Engineer: What is the target, and where does the binder sit?

Analyst: It is a bacterial type II toxin of the RelE/ParE family. The site runs along a helix, with a short strand and loops beside it, and mixes acidic side chains with nonpolar patches.

Engineer: The target sequence is: MFRCTEIGTIGCQGRDCVTGKIVRVLFYRTANGREPVKEWLLSLSKDDRSLIGTDLKTVEYGWPLGMPLVRGFSGKANSDLWEVRSDLSGGRIARVIFTMFRGDMVLLNGFIKKTQRTPDQELKKARDRKKDLV

The starting design, a 68-residue minibinder, is: QDSEINELKMKRAARQFEIFISRFGKKNPELGKKLQELFKEFKKNFDPDQVDEYMDRIYEIFDKYLYQ

Co-folded model of the target and the binder:
Amino acid sequence: MFRCTEIGTIGCQGRDCVTGKIVRVLFYRTANGREPVKEWLLSLSKDDRSLIGTDLKTVEYGWPLGMPLVRGFSGKANSDLWEVRSDLSGGRIARVIFTMFRGDMVLLNGFIKKTQRTPDQELKKARDRKKDLV
Amino acid sequence: QDSEINELKMKRAARQFEIFISRFGKKNPELGKKLQELFKEFKKNFDPDQVDEYMDRIYEIFDKYLYQ
Repeated sequence: MFRCTEIGTIGCQGRDCVTGKIVRVLFYRTANGREPVKEWLLSLSKDDRSLIGTDLKTVEYGWPLGMPLVRGFSGKANSDLWEVRSDLSGGRIARVIFTMFRGDMVLLNGFIKKTQRTPDQELKKARDRKKDLV
Repeated sequence: QDSEINELKMKRAARQFEIFISRFGKKNPELGKKLQELFKEFKKNFDPDQVDEYMDRIYEIFDKYLYQ
């Protein structure tokens, strides 16, 4: 079954899927049809969701990008993983881990915390979900 | 709290302009020029209440100059 939802696939003549835009942002979808990153985003305050959404849009149009907005991870197991880093109010940082799959940006995991280092458990979750894309 | 959110919104808008101008400016000079004109206007006004309108205007420029 599909591991991702394609949004705006009807008519590549459409404005959202045409020339000049390098990638699309897709949500990882579980086998039972849930989209955990989308659900997480919807659980956030309007301001937090708006700030994160703007950053995802910047990456969507501007990919490839690096620090300070996007960083990669060291190690063979984390190849093809990146995170979008979104500063929020109160010194919090949202992190959205994604991979590139068939030319699109697939969002694998999202969380908020104040520390610089991504917890191993969150990174493992993203790796496991990436494997589902194949 | 409102002041912090406004600062975060303004920071994102400025960053988005800079990234898009850098990304598209040489390969699509007319698109780049329109983005630079809009960014100059944004910087002059520097109004957090208008950030969402400026972001929408970025995407309108893409519609006109990128998707023709």

How do they meet?

Analyst: The binder's helix 1 runs from the target's Asp47 and Ser89, past Leu51, Asp55 and Thr58, to Gly62. Its helix 3 adds aromatic contacts around the target's Tyr61. All structures here are computed models, and the binding outcomes are predictions from them, not measurements.

Engineer: Can you tell me whether L66Y improves or worsens binding?

Analyst: It is predicted to improve it. The binder's Leu66, in helix 3, has no lasting contact, while tyrosine just reaches the target's Lys21. Elsewhere, binder Arg15 gains target Leu69, but binder Phe20 and Tyr67 lose target Thr58 and Val18. These small shifts don't clearly explain the gain. L66Y is carried forward.

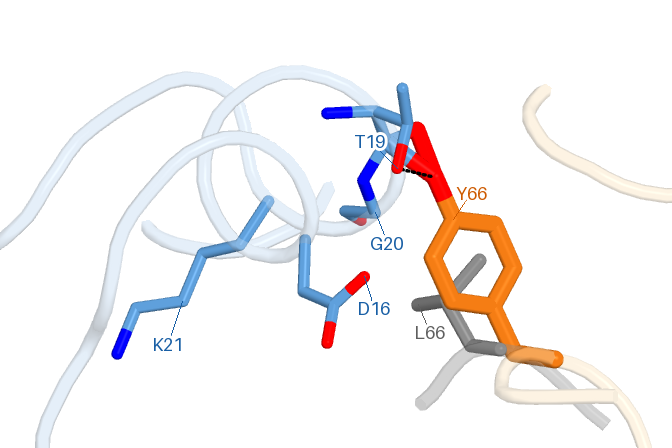
L66Y near the target's Asp16, Thr19, Gly20 and Lys21, with the old side chain gray, the new one orange and target residues blue. Each close-up shows one of several predicted models, with close polar atoms joined by dashes; the discussion ignores those that don't recur across predictions.

Engineer: I'm thinking about R12K. Worth it?

Analyst: Probably, yes; a gain in binding is predicted. In helix 1, lysine keeps arginine's contact with the target's Leu51, salt bridge to Asp55 and hydrogen bond to the Asp87 backbone, but leaves Thr54. The pose shifts: binder Gln16 and Arg23 bond to the backbone at target Thr54 and Pro64, though binder Lys11 loses its salt bridge to Asp87. The slimmer side chain may let the helix settle better. R12K joins the best design so far.

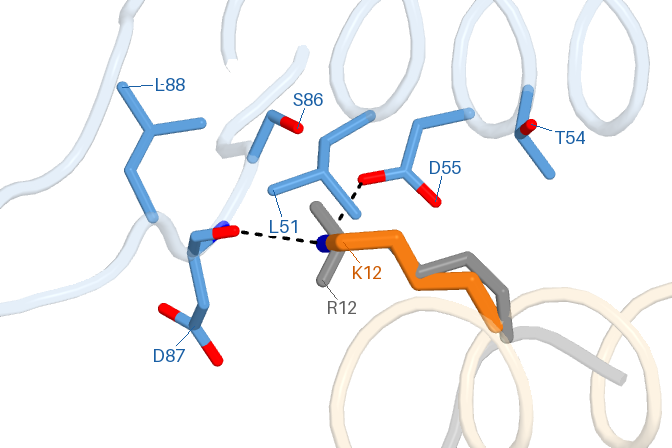
R12K among the target's Leu51, Thr54, Asp55 and Asp87.

Engineer: Say what R23Y with F62M does to the interaction.

Analyst: It is predicted to loosen it. The binder's Arg23, in helix 1, hydrogen-bonds to the backbone of the target's Gly62 and Pro64, whereas tyrosine only grazes Tyr61, Gly62 and Trp63. In helix 3, methionine keeps Phe62's contact with target Tyr61 but loses Ile22. Either loss could matter, and neither edit is kept.

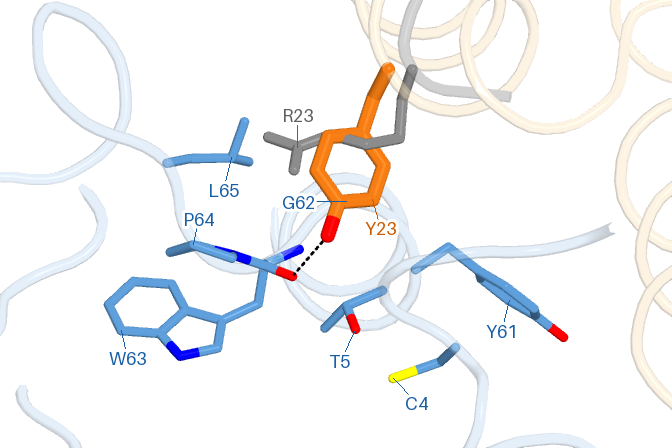
R23Y beside the target's Tyr61, Gly62, Trp63 and Pro64.

Engineer: Does R23M with Y65N improve or worsen binding?

Analyst: It worsens predicted binding greatly. Methionine rests against the target's Gly62 but cannot donate arginine's hydrogen bonds. Binder position 65, in helix 3, has no persistent target contact as either residue, though asparagine could weaken the helix. The two effects can't be separated, and both edits are dropped.

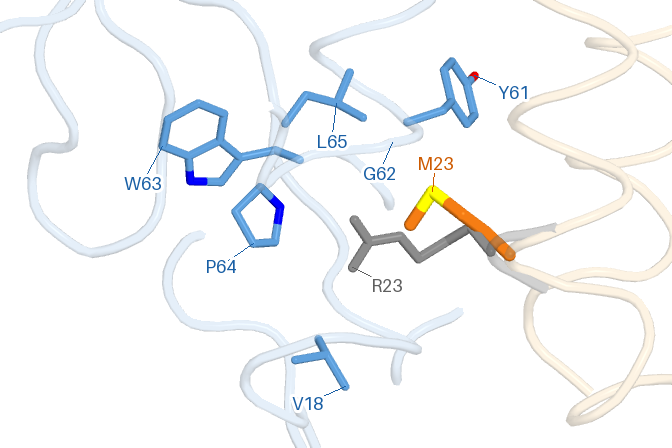
R23M near the target's Gly62, Trp63 and Pro64.

Engineer: Would E4G with F20W be worth it?

Analyst: Probably not; binding is predicted to fall sharply. In helix 1, the binder's Glu4 touches the target's Ser89 and bonds to the Gly90 backbone, while its Phe20 lies against target Thr58 and Tyr61. The mutant has no reliable placement, so its contacts are unknown. Glycine removes a side chain and tryptophan may crowd its patch, but either could be responsible.

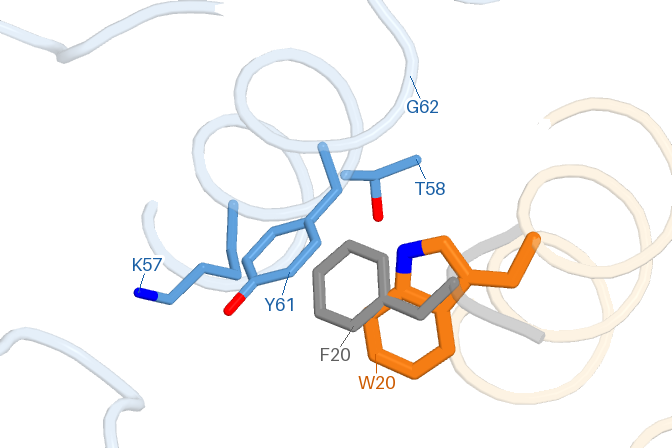
F20W with the target's Lys57, Thr58, Tyr61 and Gly62.

Engineer: What does Q16D do to the interaction?

Analyst: It loosens it in the prediction. The binder's Gln16, midway along helix 1, hydrogen-bonds to both the target's Thr58 and the Thr54 backbone. Aspartate holds Thr58 but loses that backbone bond, plausibly because it is shorter and has no amide to donate one. Binder Leu8 also loses target Ser89, and new contacts from Lys12 and Arg15 don't compensate. Gln16 stays.

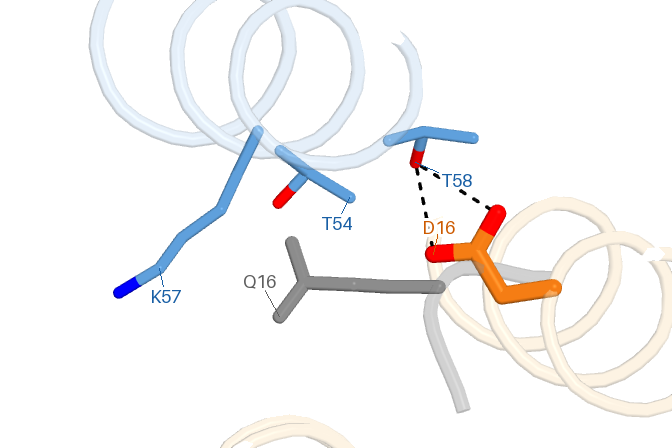
Q16D facing the target's Thr54, Lys57 and Thr58.

Engineer: Can you tell me whether I5R helps or hurts?

Analyst: It is expected to hurt. The binder's Ile5, early in helix 1, leans on the target's Asp47. Arginine keeps that contact and adds a salt bridge, but binder Arg23 loses its backbone bonds and Leu8 leaves target Ser89. An exposed salt bridge competes with water and may be worth little. Ile5 stays.

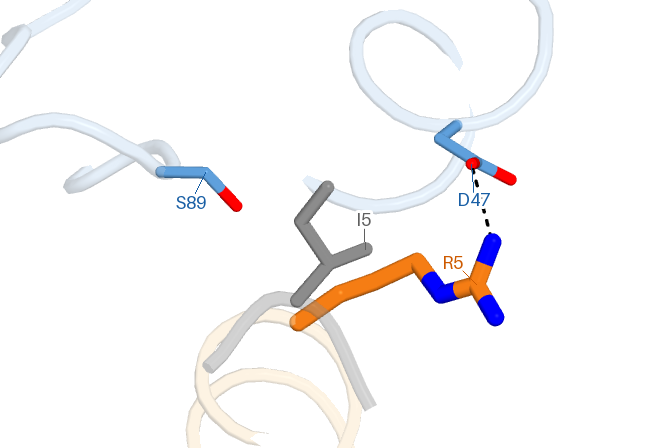
I5R near the target's Asp47 and Ser89.

Engineer: I'm considering L8A with R23K. Worth it?

Analyst: Probably not; a large drop in binding is predicted. The binder's Leu8, in helix 1, nestles among the target's Leu51, Asp87, Leu88 and Ser89, a space alanine would leave largely empty. Lysine keeps Arg23's charge with less reach. The model cannot place this mutant with confidence, and the pair doesn't isolate either edit. It is set aside.

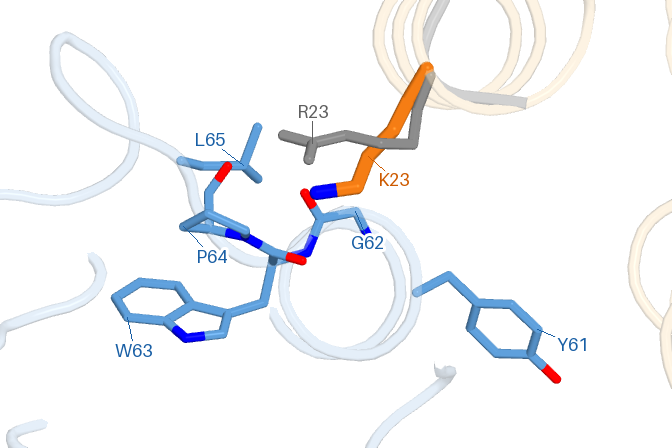
R23K near the target's Gly62, Trp63 and Pro64, with the mutant laid onto the earlier design's pose.

Engineer: Say what K12P does to the interaction.

Analyst: It is predicted to loosen it severely. Proline only brushes the target's Leu51, Thr54 and Asp55, without lysine's salt bridge or bond to the Asp87 backbone. Binder Glu4 and Ile5 lose their contacts too, which suggests that proline, a helix breaker, distorts the start of helix 1. Lys12 stays.

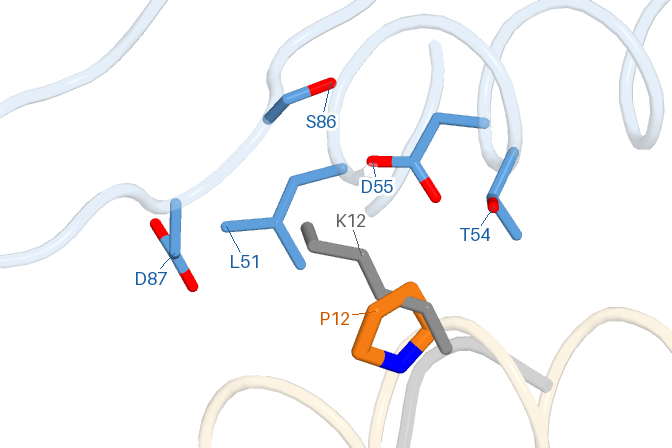
K12P beside the target's Leu51, Thr54, Asp55 and Asp87.

Engineer: Does I5K improve or worsen binding?

Analyst: It worsens it a great deal in the prediction. Like arginine, lysine keeps isoleucine's contact with the target's Asp47 and adds a salt bridge. The contacts don't explain so large a loss, but both positive residues fare worse than isoleucine, which remains.

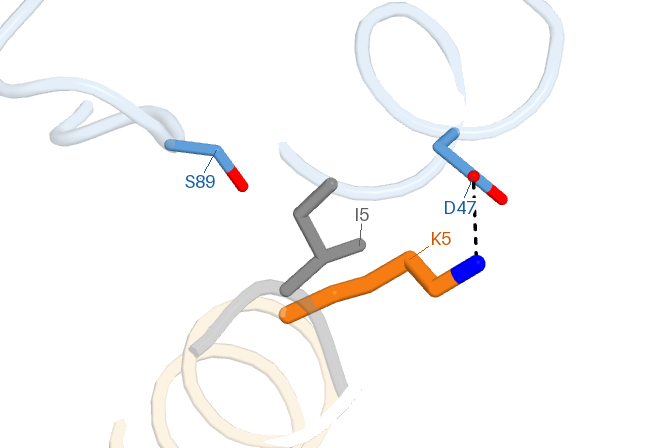
I5K with the target's Asp47 and Ser89.

Engineer: What about K12H? Worth it?

Analyst: Not for binding; little change is expected. Histidine trades the salt bridge to the target's Asp55 for a hydrogen bond, bonds to the Leu51 and Asp87 backbones and touches Ser86. Binder Lys9 and Lys11 gain salt bridges to target Asp47 and Asp87, perhaps offsetting the lost one. The best design so far keeps lysine.

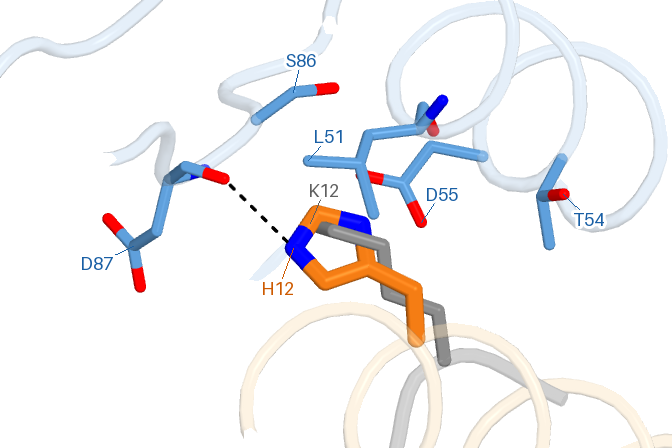
K12H among the target's Leu51, Asp55, Ser86 and Asp87.

Engineer: What does K9E do to the interaction?

Analyst: It loosens the modelled interaction sharply. The binder's Lys9, in helix 1, only skims the target's Asp47 and Leu51, but glutamate puts a negative charge close to Asp47. Repulsion is the likely cause, so even a marginal contact can constrain charge. Binder Phe20 and Tyr59 also lose target Thr58 and Tyr61. Lys9 stays.

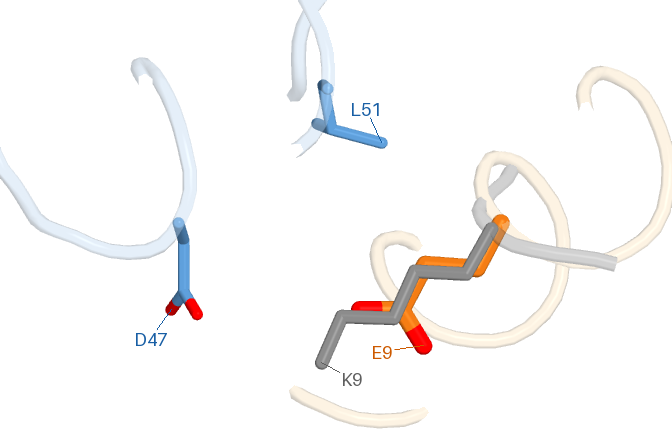
K9E near the target's Asp47 and Leu51.

Engineer: Can you tell me whether L8F improves or worsens binding?

Analyst: It is predicted to worsen it greatly. Leucine fits between the target's Leu51 and the strand around Leu88, whereas with phenylalanine no dependable binding position emerges. As this edit comes alone, the rigid ring is probably too bulky or the wrong shape for that space. Leu8 stays.

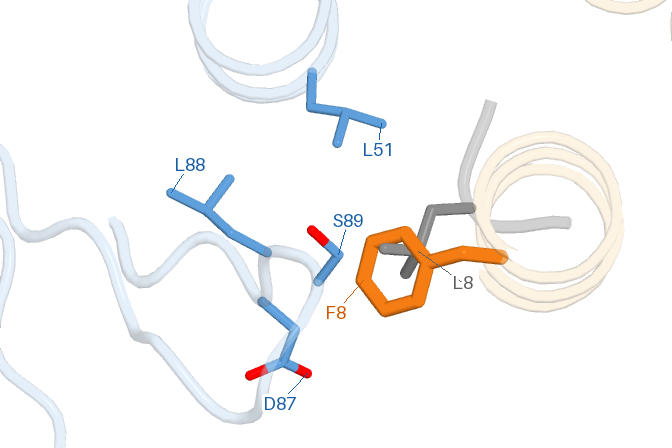
L8F with the target's Leu51, Asp87, Leu88 and Ser89.

Engineer: I'm thinking about Q16P with R23T. Worth it?

Analyst: Probably not; predicted binding falls steeply. Proline loses Gln16's hydrogen bonds and hardly reaches the target's Thr58, while threonine keeps none of Arg23's contacts. The pose shifts, and binder Phe20 and Tyr66 lose target Thr58 and Ile22. A kinked helix and a shortened side chain could both contribute. Neither edit is kept.

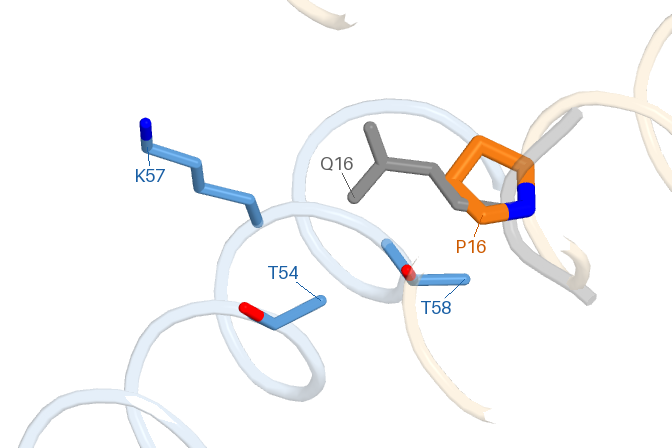
Q16P beside the target's Thr54, Lys57 and Thr58.

Engineer: Say what Y67M does to the interaction.

Analyst: Nothing notable; it is predicted to hold. Neither residue makes a lasting target contact from this end of helix 3, which may explain the tolerance. Binder Arg23 loses its bond to the target's Pro64 backbone without evident cost. Tyr67 stays.

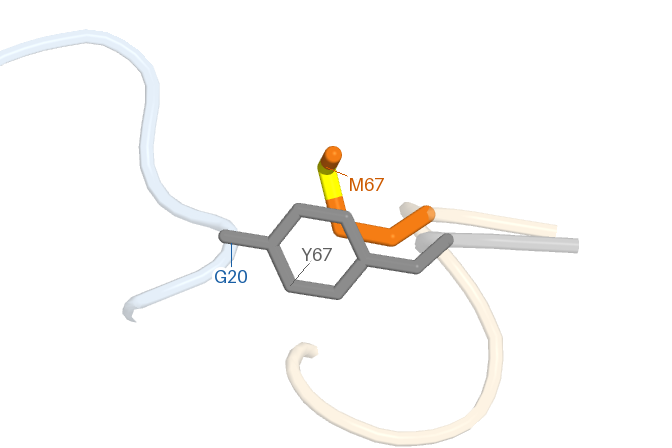
Y67M near the target's Gly20, with the old binder laid onto the new pose.

Engineer: Does Q16M with R23K improve or worsen binding?

Analyst: It improves it in the prediction. Methionine gives up Gln16's hydrogen bonds and lies against the target's Thr54. Lysine exchanges Arg23's bonds for ones to the backbone of target Lys21, Tyr61 and Trp63, and touches Gly20 and Gly62. Binder Arg15, Phe24 and Met55 gain contacts with target Leu69, Ile22 and Thr54. Lysine's compact charged tip may suit these converging carbonyls, though neither edit alone can be credited. Both are carried forward. R23K's presence here also points toward L8A as the trouble in the earlier pair.

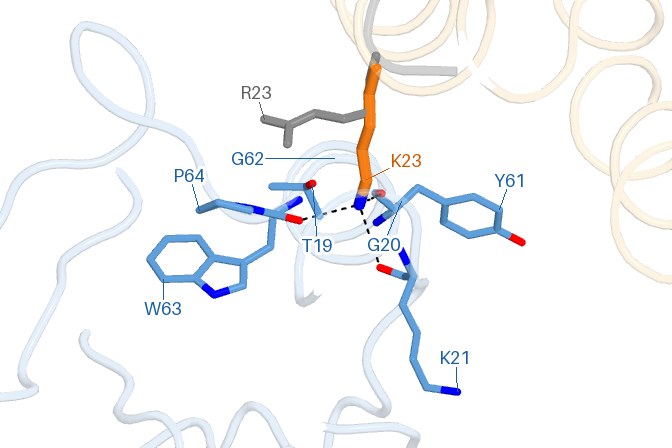
R23K among the target's Gly20, Lys21, Tyr61, Gly62 and Trp63.

Engineer: Which design is best overall?

Analyst: That last mutant, carrying R12K, Q16M, R23K and L66Y. It is predicted to bind far better than the starting design, with a confidently modelled interface. Its sequence is: QDSEINELKMKKAARMFEIFISKFGKKNPELGKKLQELFKEFKKNFDPDQVDEYMDRIYEIFDKYYYQ

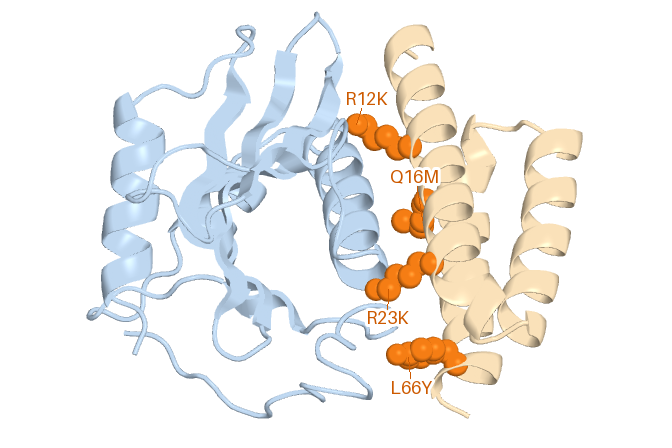
The final complex, with the target pale blue, the binder pale orange and side chains that differ from the start as orange spheres.

Engineer: So what does this target want from a binder?

Analyst: The predictions favor an unbroken helix 1, with leucine at binder position 8 between the target's Leu51 and Leu88. At 12 they favor a hydrogen-bond donor for target Asp55 and the Asp87 backbone: lysine or histidine over arginine. Methionine at 16 and lysine at 23 do well together, one against target Thr54 and the other bonding to backbone around Tyr61.

In the final model, binder Glu4 holds the target's Gly90 backbone and Arg15 pairs with Asp55. Binder Phe20, Phe24, Tyr59 and Phe62 gather around target Tyr61, while Tyr66, favored over leucine, bonds to the Gly20 backbone and touches Ile22.

The predictions argue against proline within helix 1, phenylalanine and probably alanine at 8, negative charge at 9 and aspartate at 16. At 5 they favor isoleucine over lysine or arginine, despite the salt bridge those can make.